The target is the HTH-type transcriptional repressor NsrR from Planctomycetota.

Target sequence: MLSQTVEYALRAVVYLAQHAPEPQKTSEIAAVTKVPPAYLSKVLQGLRTEDIVHLQRGVGGGVSLAKLPAELTILDVVNAVDPIQRITTCPLDLAAHGVRLCALHRRMDDAIKEMENAFRSTTLAELLQDPNPSVPLCGAED

Starting binder: DESEKQKAFEKIQKRLNQLIKKLALFEWIFAWAGSGSSESARKFLKKLRKKFKEIQKELREFLAEQ

The predicted pose of the binder on its target:
């Protein structure tokens, strides 16, 4: 159970992508994804702030993706709820850390960049493609 | 000055542990998705997590040397 916020956000977004473009009631999202309702509200607000979802009121309303699943990346979702922070502070402490520690900081940042690139290149549509269209990504059994 | 150096190292180690944990979650997500591109992504993330663990080991060795 490493990052509940990212896991819950991905469960919600995967569910919405499977039903796109039709709005889904928040209660239905919570029931299917097994995300606690109060936590789901927080997650959805973060996603709305970053223009990943629309929240619509009234009859026929609900939550829907604001982007096509083919255009929405894993990186978009991750950055909306638990942003990946690059390591840019190595120059501030070069004198205190020495050349070797600066090299370690650069290697860490290079690895973070590689992770960002992998997530940037992976869309929700790709995540959902056949032959195994699992419904929401949940840690149902661990 | 040595205290500030130690704080900086602890901050880096904490961040590295957080990144390793995030990578484990993403490996699980891509394994769950089950597509061929998901399998390639999962293997890449596994290699990346190993790279972070190697960096973590080097950081601990550096701290031991002062």
């Amino acid at each position: 159970m490493l990052s509940q916020t990212v896991e819950y956000a991905l469960r919600a977004v995967v569910y919405l992508a499977q039903h796109a473009p039709e709005p889904q009631k928040t209660s239905e999202i919570a029931a299917v994804t097994k995300v606690p309702p109060a936590y789901l509200s927080k997650v959805l607000q973060g996603l709305r702030t970053e223009d990943i979802v629309h929240l619509q009121r009234g009859v026929g309303g609900g939550v829907s993706l604001a982007k096509l699943p083919a255009e929405l990346t894993i990186l978009d979702v991750v950055n909306a709820v638990d942003p990946i922070q690059r390591i840019t502070t190595c120059p501030l402490d070069l004198a205190a850390h020495g050349v070797r520690l600066c090299a370690l900081h650069r290697r860490m940042d290079d690895a973070i960049k590689e992770m960002e690139n992998a997530f940037r290149s992976t869309t929700l549509a790709e995540l959902l493609q056949d032959p195994n269209p699992s419904v929401p990504l949940c840690g149902a059994e661990d | 000055d040595e205290s500030e150096k130690q704080k900086a190292f602890e901050k880096i180690q904490k961040r590295l542990n957080q990144l390793i944990k995030k990578l484990a979650l993403f490996e699980w997500i891509f394994a769950w998705a089950g597509s061929g591109s998901s399998e390639s992504a999962r293997k890449f993330l596994k290699k990346l997590r190993k790279k972070f663990k190697e960096i973590q080991k080097e950081l601990r060795e550096f701290l031991a040397e002062q």

All structures and binding outcomes here are computed predictions, not measurements.

## Round 1

How does predicted affinity change with L19Y/K22F/L48I in the starting binder?

Prediction: It rises, and all three are kept. A binder that the model could not place reliably now docks. In its first helix, Y19 hydrogen-bonds to the backbone of target Q85 and meets I112 and M115, while F22 rests against target S3, V6, V78, M115 and F119. In the second helix, I48 meets target A111, E114 and M115. A ring plausibly suits the largely nonpolar patch at position 22 better than lysine, though no substitution is tested alone.

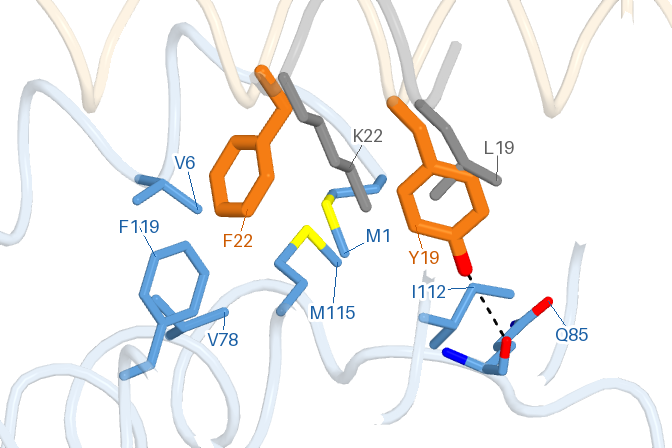
K22F and L19Y near target V6, V78, Q85, I112, M115 and F119, with old side chains gray, new ones orange and target residues blue. Here and below, any dashes link polar atoms that lie close in one sampled model; the description keeps to bonds found in a majority of the models.

## Round 2

Is binding lost with F9I/F52W?

Prediction: Binding declines against the best design so far, and the docking becomes uncertain. Binder F9 had contacted target L92 and L101, and F52 had covered target M108, A111 and I112. Isoleucine may reach too little, or tryptophan may be too bulky.

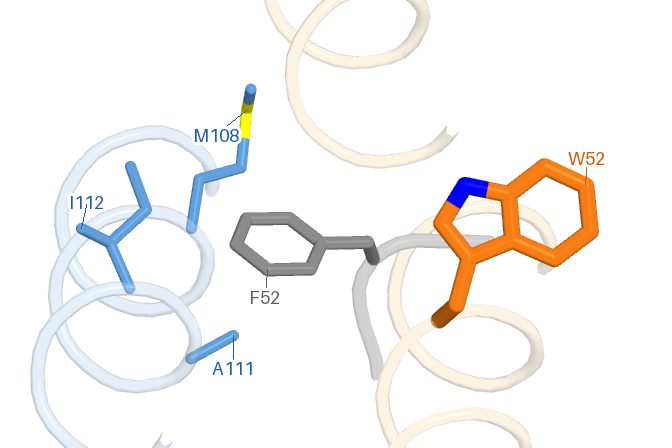
F52W beside target M108, A111 and I112.

## Round 3

Is complex formation favoured or disfavoured by A33M/L59A?

Prediction: Disfavoured, with no reliable placement. Binder A33 had rested on target L127, and L59, in the second helix, on target L104. Methionine could crowd the first site, while alanine could leave the second uncovered.

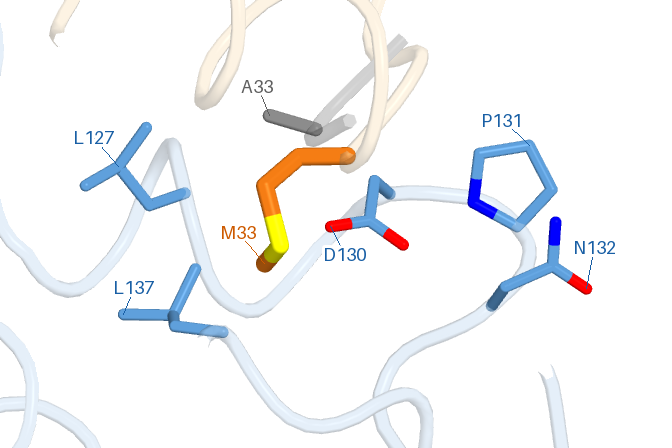
A33M near target L127, D130, P131 and L137.

## Round 4

What happens when the binder carries Q18K/F26Y/A33M?

Prediction: Binding probably deteriorates sharply, and the model cannot settle on a complex. Binder Q18 had no lasting contact, but F26 sat among target V6, L10, I74, V78 and F119. That hydrophobic pocket may poorly accommodate tyrosine's hydroxyl, although A33M, beside target L127, could also contribute.

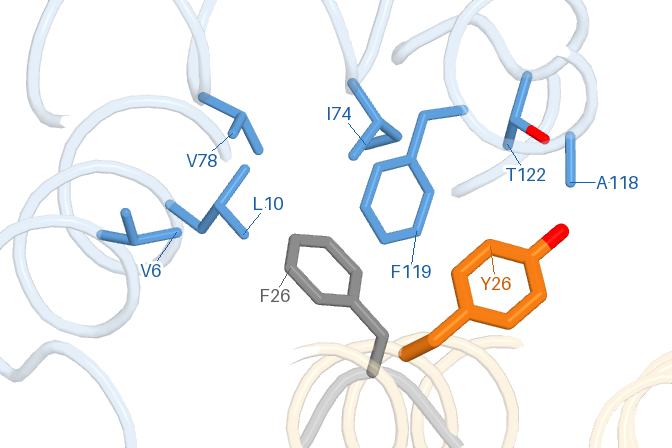
F26Y among target V6, L10, I74, V78 and F119.

## Round 5

What is the net effect of altering the best design so far with D1E/F26L?

Prediction: A net loss in binding, again without a dependable docking. D1, at the binder's tip, had no persistent contact, so suspicion falls on F26L. Leucine is hydrophobic but may fill the target's pocket less fully than a ring.

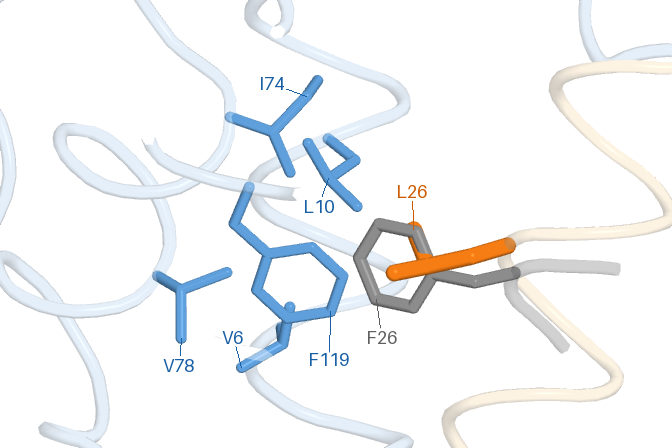
F26L among target V6, L10, I74, V78 and F119.

## Round 6

If the binder carried G36V/A41K, would it bind more strongly?

Prediction: Yes, and both carry forward. In the second helix, A41 only grazed target T122. K41 lies along T122, hydrogen-bonds to it and to S121, including the S121 backbone, and forms a salt bridge with target E126. A long, positive side chain seems well matched to this polar patch. Neither G36 nor V36 holds a target contact, though an indirect contribution remains possible.

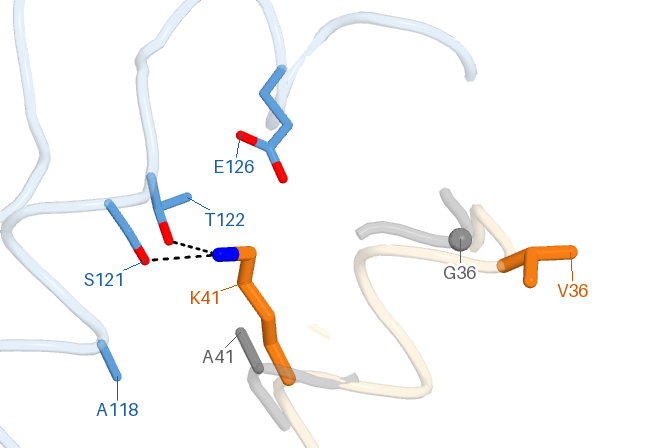
A41K and G36V, with target A118, S121, T122 and E126.

## Round 7

How does predicted affinity respond to L25I/E65N?

Prediction: It falls. Binder I25 touches target S3 and E7 just as L25 did, but neutral N65 gives up the salt bridge from E65 to target R100, and binder F62 also leaves R100. Loosening this end of the second helix may outweigh new polar contacts, including a bridge from binder E58 to R100.

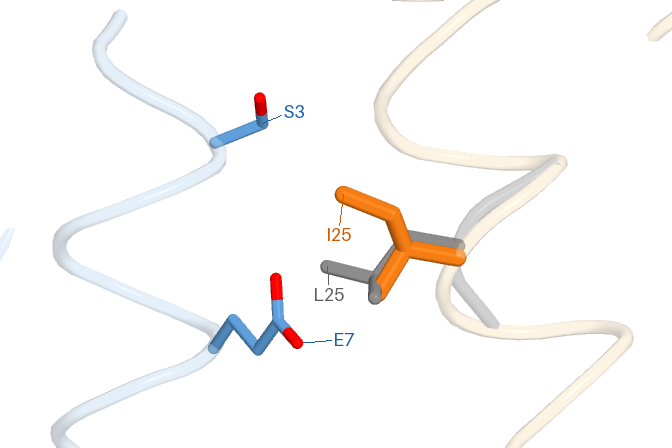
L25I beside target S3 and E7.

## Round 8

Does F9Y/R15M/F26A cost the binder its hold?

Prediction: Yes, binding declines steeply, and the binder shifts. Its A26 reaches only F119 in the target pocket that F26 filled, and Y9 lacks the contacts F9 had with target L92 and L101. M15 settles against target I87 and M108, which R15 only brushed. The emptied pocket is a likely cause.

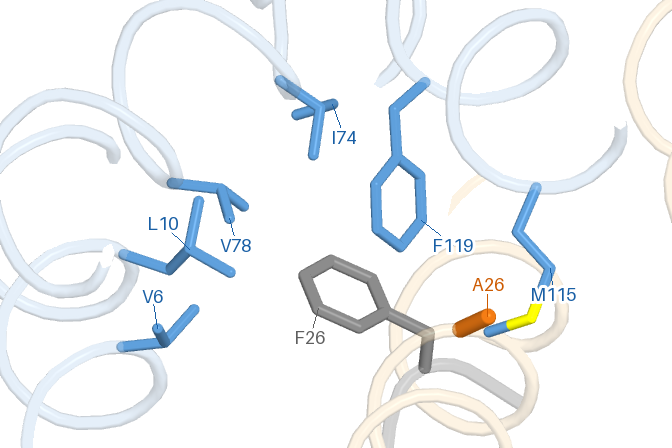
F26A among target V6, L10, I74, V78 and F119.

## Round 9

Does F22M/F26Q favour or disfavour the complex?

Prediction: It disfavours it. Binder M22 keeps target V78 and F119 and adds L2, but loses S3, V6 and M115. Polar Q26 retains only target I74 and F119. Flexible chains probably cover this greasy surface less well than the neighbouring rings did.

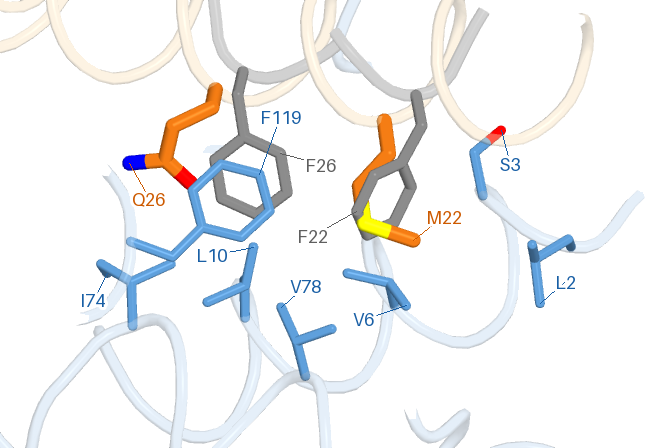
F22M and F26Q near target L2, V6, L10, I74, V78 and F119.

## Round 10

What becomes of binding with R15Q/F26V/A33F?

Prediction: It probably deteriorates. Binder F33 reaches target V14, L127, L128 and P136, far beyond the light touch of A33. However, V26 keeps only target F119, and Q15, like R15, makes only glancing contact. The added surface at 33 apparently cannot offset the underfilled pocket at 26.

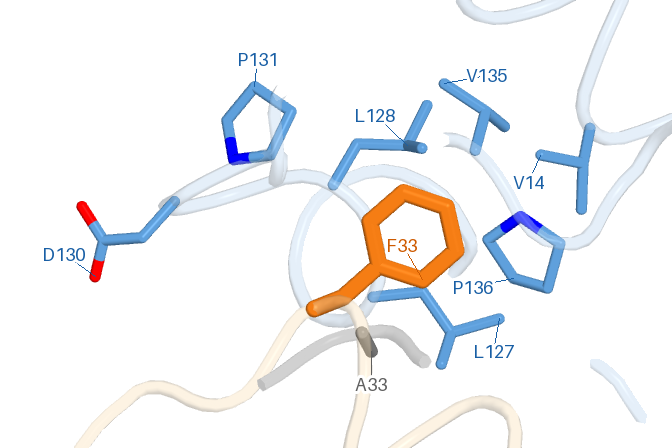
A33F near target V14, L127, L128 and P136.

## Round 11

What is the net result of L25H/W32F/K41H?

Prediction: A large net loss in binding. Binder W32 had spread over target L128, V135, P136 and L137 and hydrogen-bonded to the V135 backbone. F32, smaller and without the indole NH, keeps only L137. H41 holds target T122 but loses S121 and the E126 salt bridge. Both losses may matter more than the hydrogen bond H25 gains with target E7.

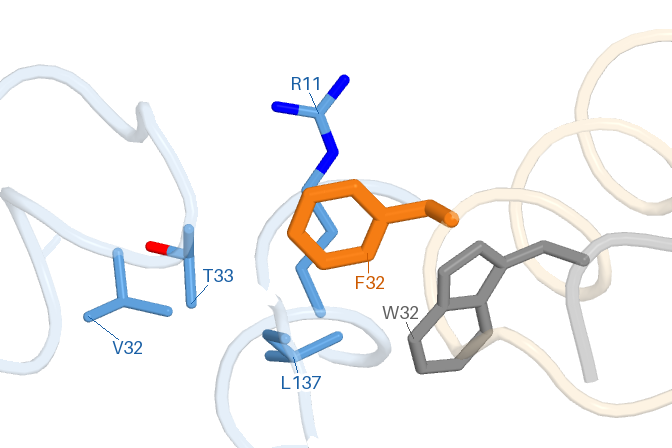
W32F with target R11, V32, T33 and L137, the old binder laid onto the new pose.

## Round 12

Would L23Y/K41S strengthen binding?

Prediction: No, it would weaken greatly, leaving the binder's position unresolved. Binder L23 had lain against target M115, where tyrosine may be too large. Serine at 41 lacks the reach and charge with which lysine engaged target S121, T122 and E126.

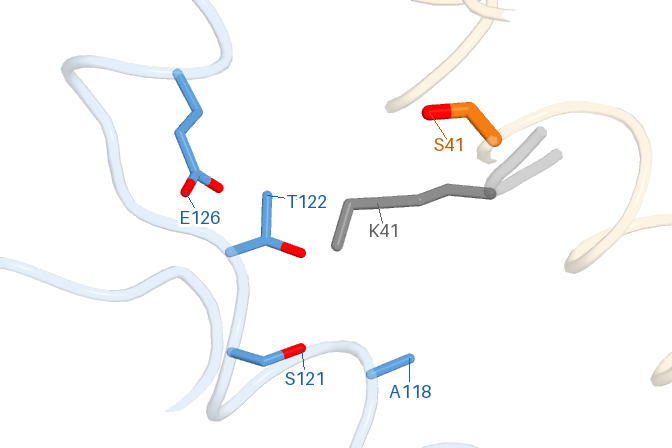
K41S near target S121, T122 and E126.

## Round 13

Which way does predicted affinity move with F30S/K41Q?

Prediction: It falls a long way. Binder F30 had covered target T122 and L127, whereas small, polar S30 only skims L127. Uncharged Q41 merely brushes target T122, without lysine's hydrogen bonds or salt bridge. Weakening these adjacent holds together may explain the drop.

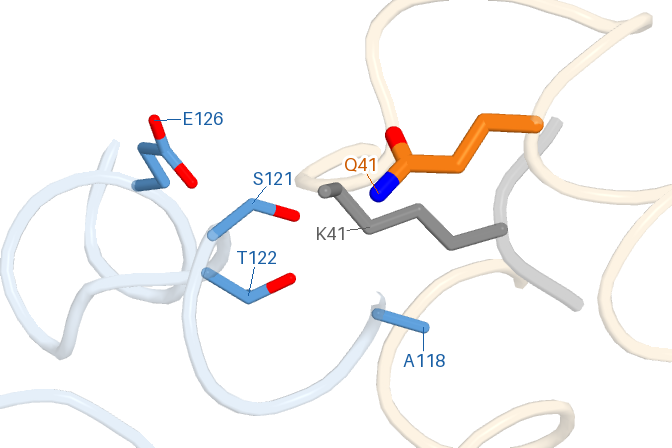
K41Q near target S121, T122 and E126.

## Round 14

Is binding lost with F9Y/F26Y/F52L?

Prediction: Yes, it declines markedly. Binder Y9 keeps target L101 but not L92, Y26 loses target V6 and V78, and L52 keeps target A111 but not M108 or I112. Hydrophobic contact thins at all three sites, so the blame cannot be assigned to one.

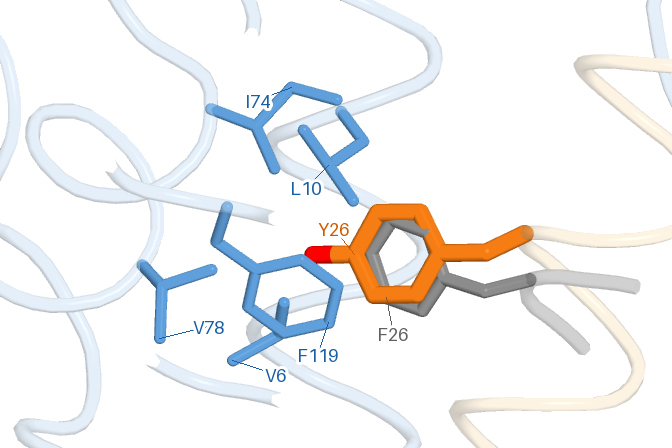
F26Y among target V6, L10, I74, V78 and F119.

## Round 15

Is complex formation helped or hindered by K41P/L59K/E61Y?

Prediction: Strongly hindered, with no trustworthy docking. Proline removes the polar links from binder K41 to target S121, T122 and E126, and may distort the second helix. K59 puts a charge where leucine met target L104. E61 had only slight contact with target R100.

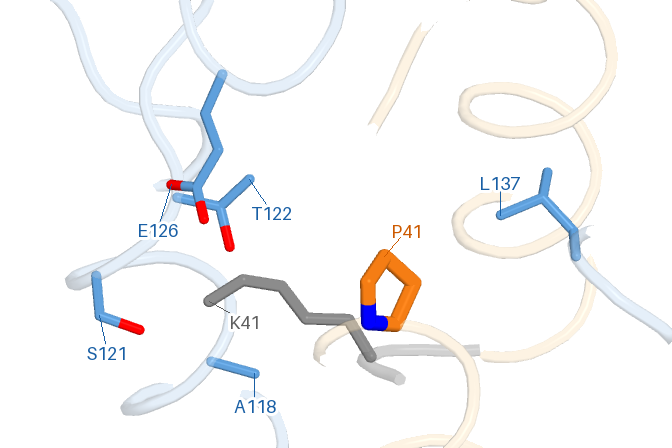
K41P near target S121, T122 and E126.

## Round 16

What happens to binding when the binder carries K47R/L59V?

Prediction: It probably improves, and both are retained. Neither K47 nor R47 holds a target contact. Binder V59 touches target L104 more lightly than L59 did, while binder F9 now reaches L104. The contacts do not clearly explain the gain.

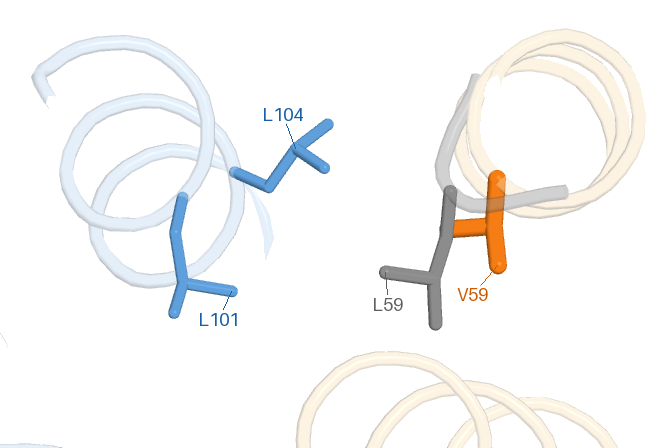
L59V near target L101 and L104.

## Round 17

What net effect does I12Y/F22W have on the best design so far?

Prediction: A large net loss in binding. Binder Y12 keeps target H105 and M108 but trades L101 for I87 and P91. W22 gains target S3 and D82 but gives up M115 and F119. The larger side chains seem to be pushed away from useful hydrophobic partners.

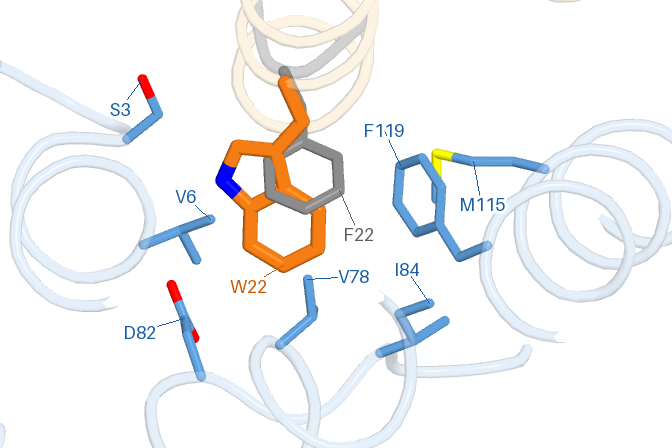
F22W near target S3, V6, V78, D82, M115 and F119.

## Round 18

With A8E/F9Y/I12L, would the binder hold its target more tightly?

Prediction: Yes, and all three are kept. Early in the first helix, E8 lies against target P91 and L101, where A8 only grazed L101. Y9 adds target L101 to the L104 contact of F9, and L12 swaps L101 for L104 while keeping H105 and M108. The trio may fit this surface better together. F9Y also appeared in two much poorer designs, so it cannot take the credit alone.

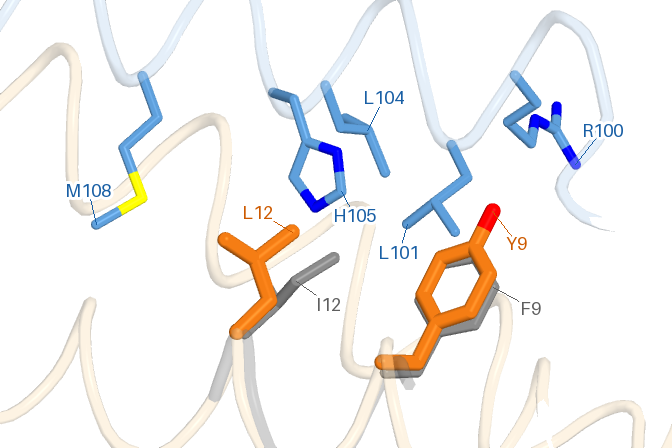
I12L and F9Y near target L101, L104, H105 and M108.

## The final design

The round 18 design is the best overall, with a confidently modelled interface and far better predicted binding than the start.

Final binder: DESEKQKEYEKLQKRLNQYIKFLALFEWIFAWAGSVSSESKRKFLKRIRKKFKEIQKEVREFLAEQ

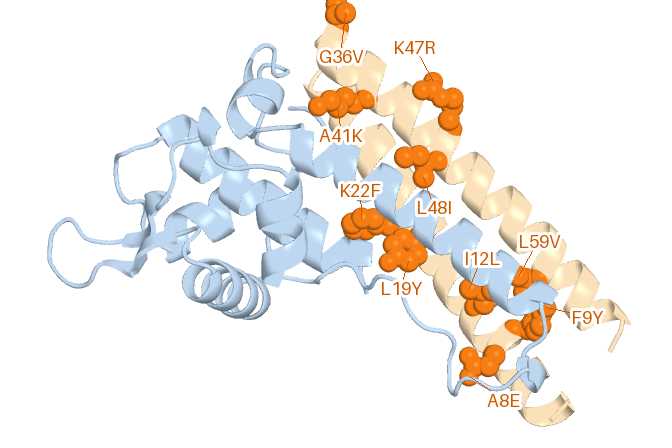
The whole final complex, with the target pale blue, the binder pale orange and side chains that differ from the start as orange spheres.

## What this target wants

The predictions favour phenylalanine at binder positions 22 and 26, covering the hydrophobic surface around target V6, V78 and F119. Binder Y19 adds both nonpolar contact and a hydrogen bond to the target Q85 backbone, while I48 and F52 cover the target helix around A111.

On one side of this core, they favour large aromatics at binder 30 and 32, against target L127 and the loop around P136, and a long, positive lysine at 41 by target S121, T122 and E126. On the other, they favour binder E8, Y9 and L12 along target L101 to M108, with a modest hydrophobic residue such as valine at 59.

The predictions argue against replacing binder F26 or K41, since every design that does so fares worse. They also discourage shrinking F30, W32 or F52, and adding bulk at 12, 22, 23, 33 or 52. Because substitutions always come in groups, these preferences are inferences, best supported at 26 and 41.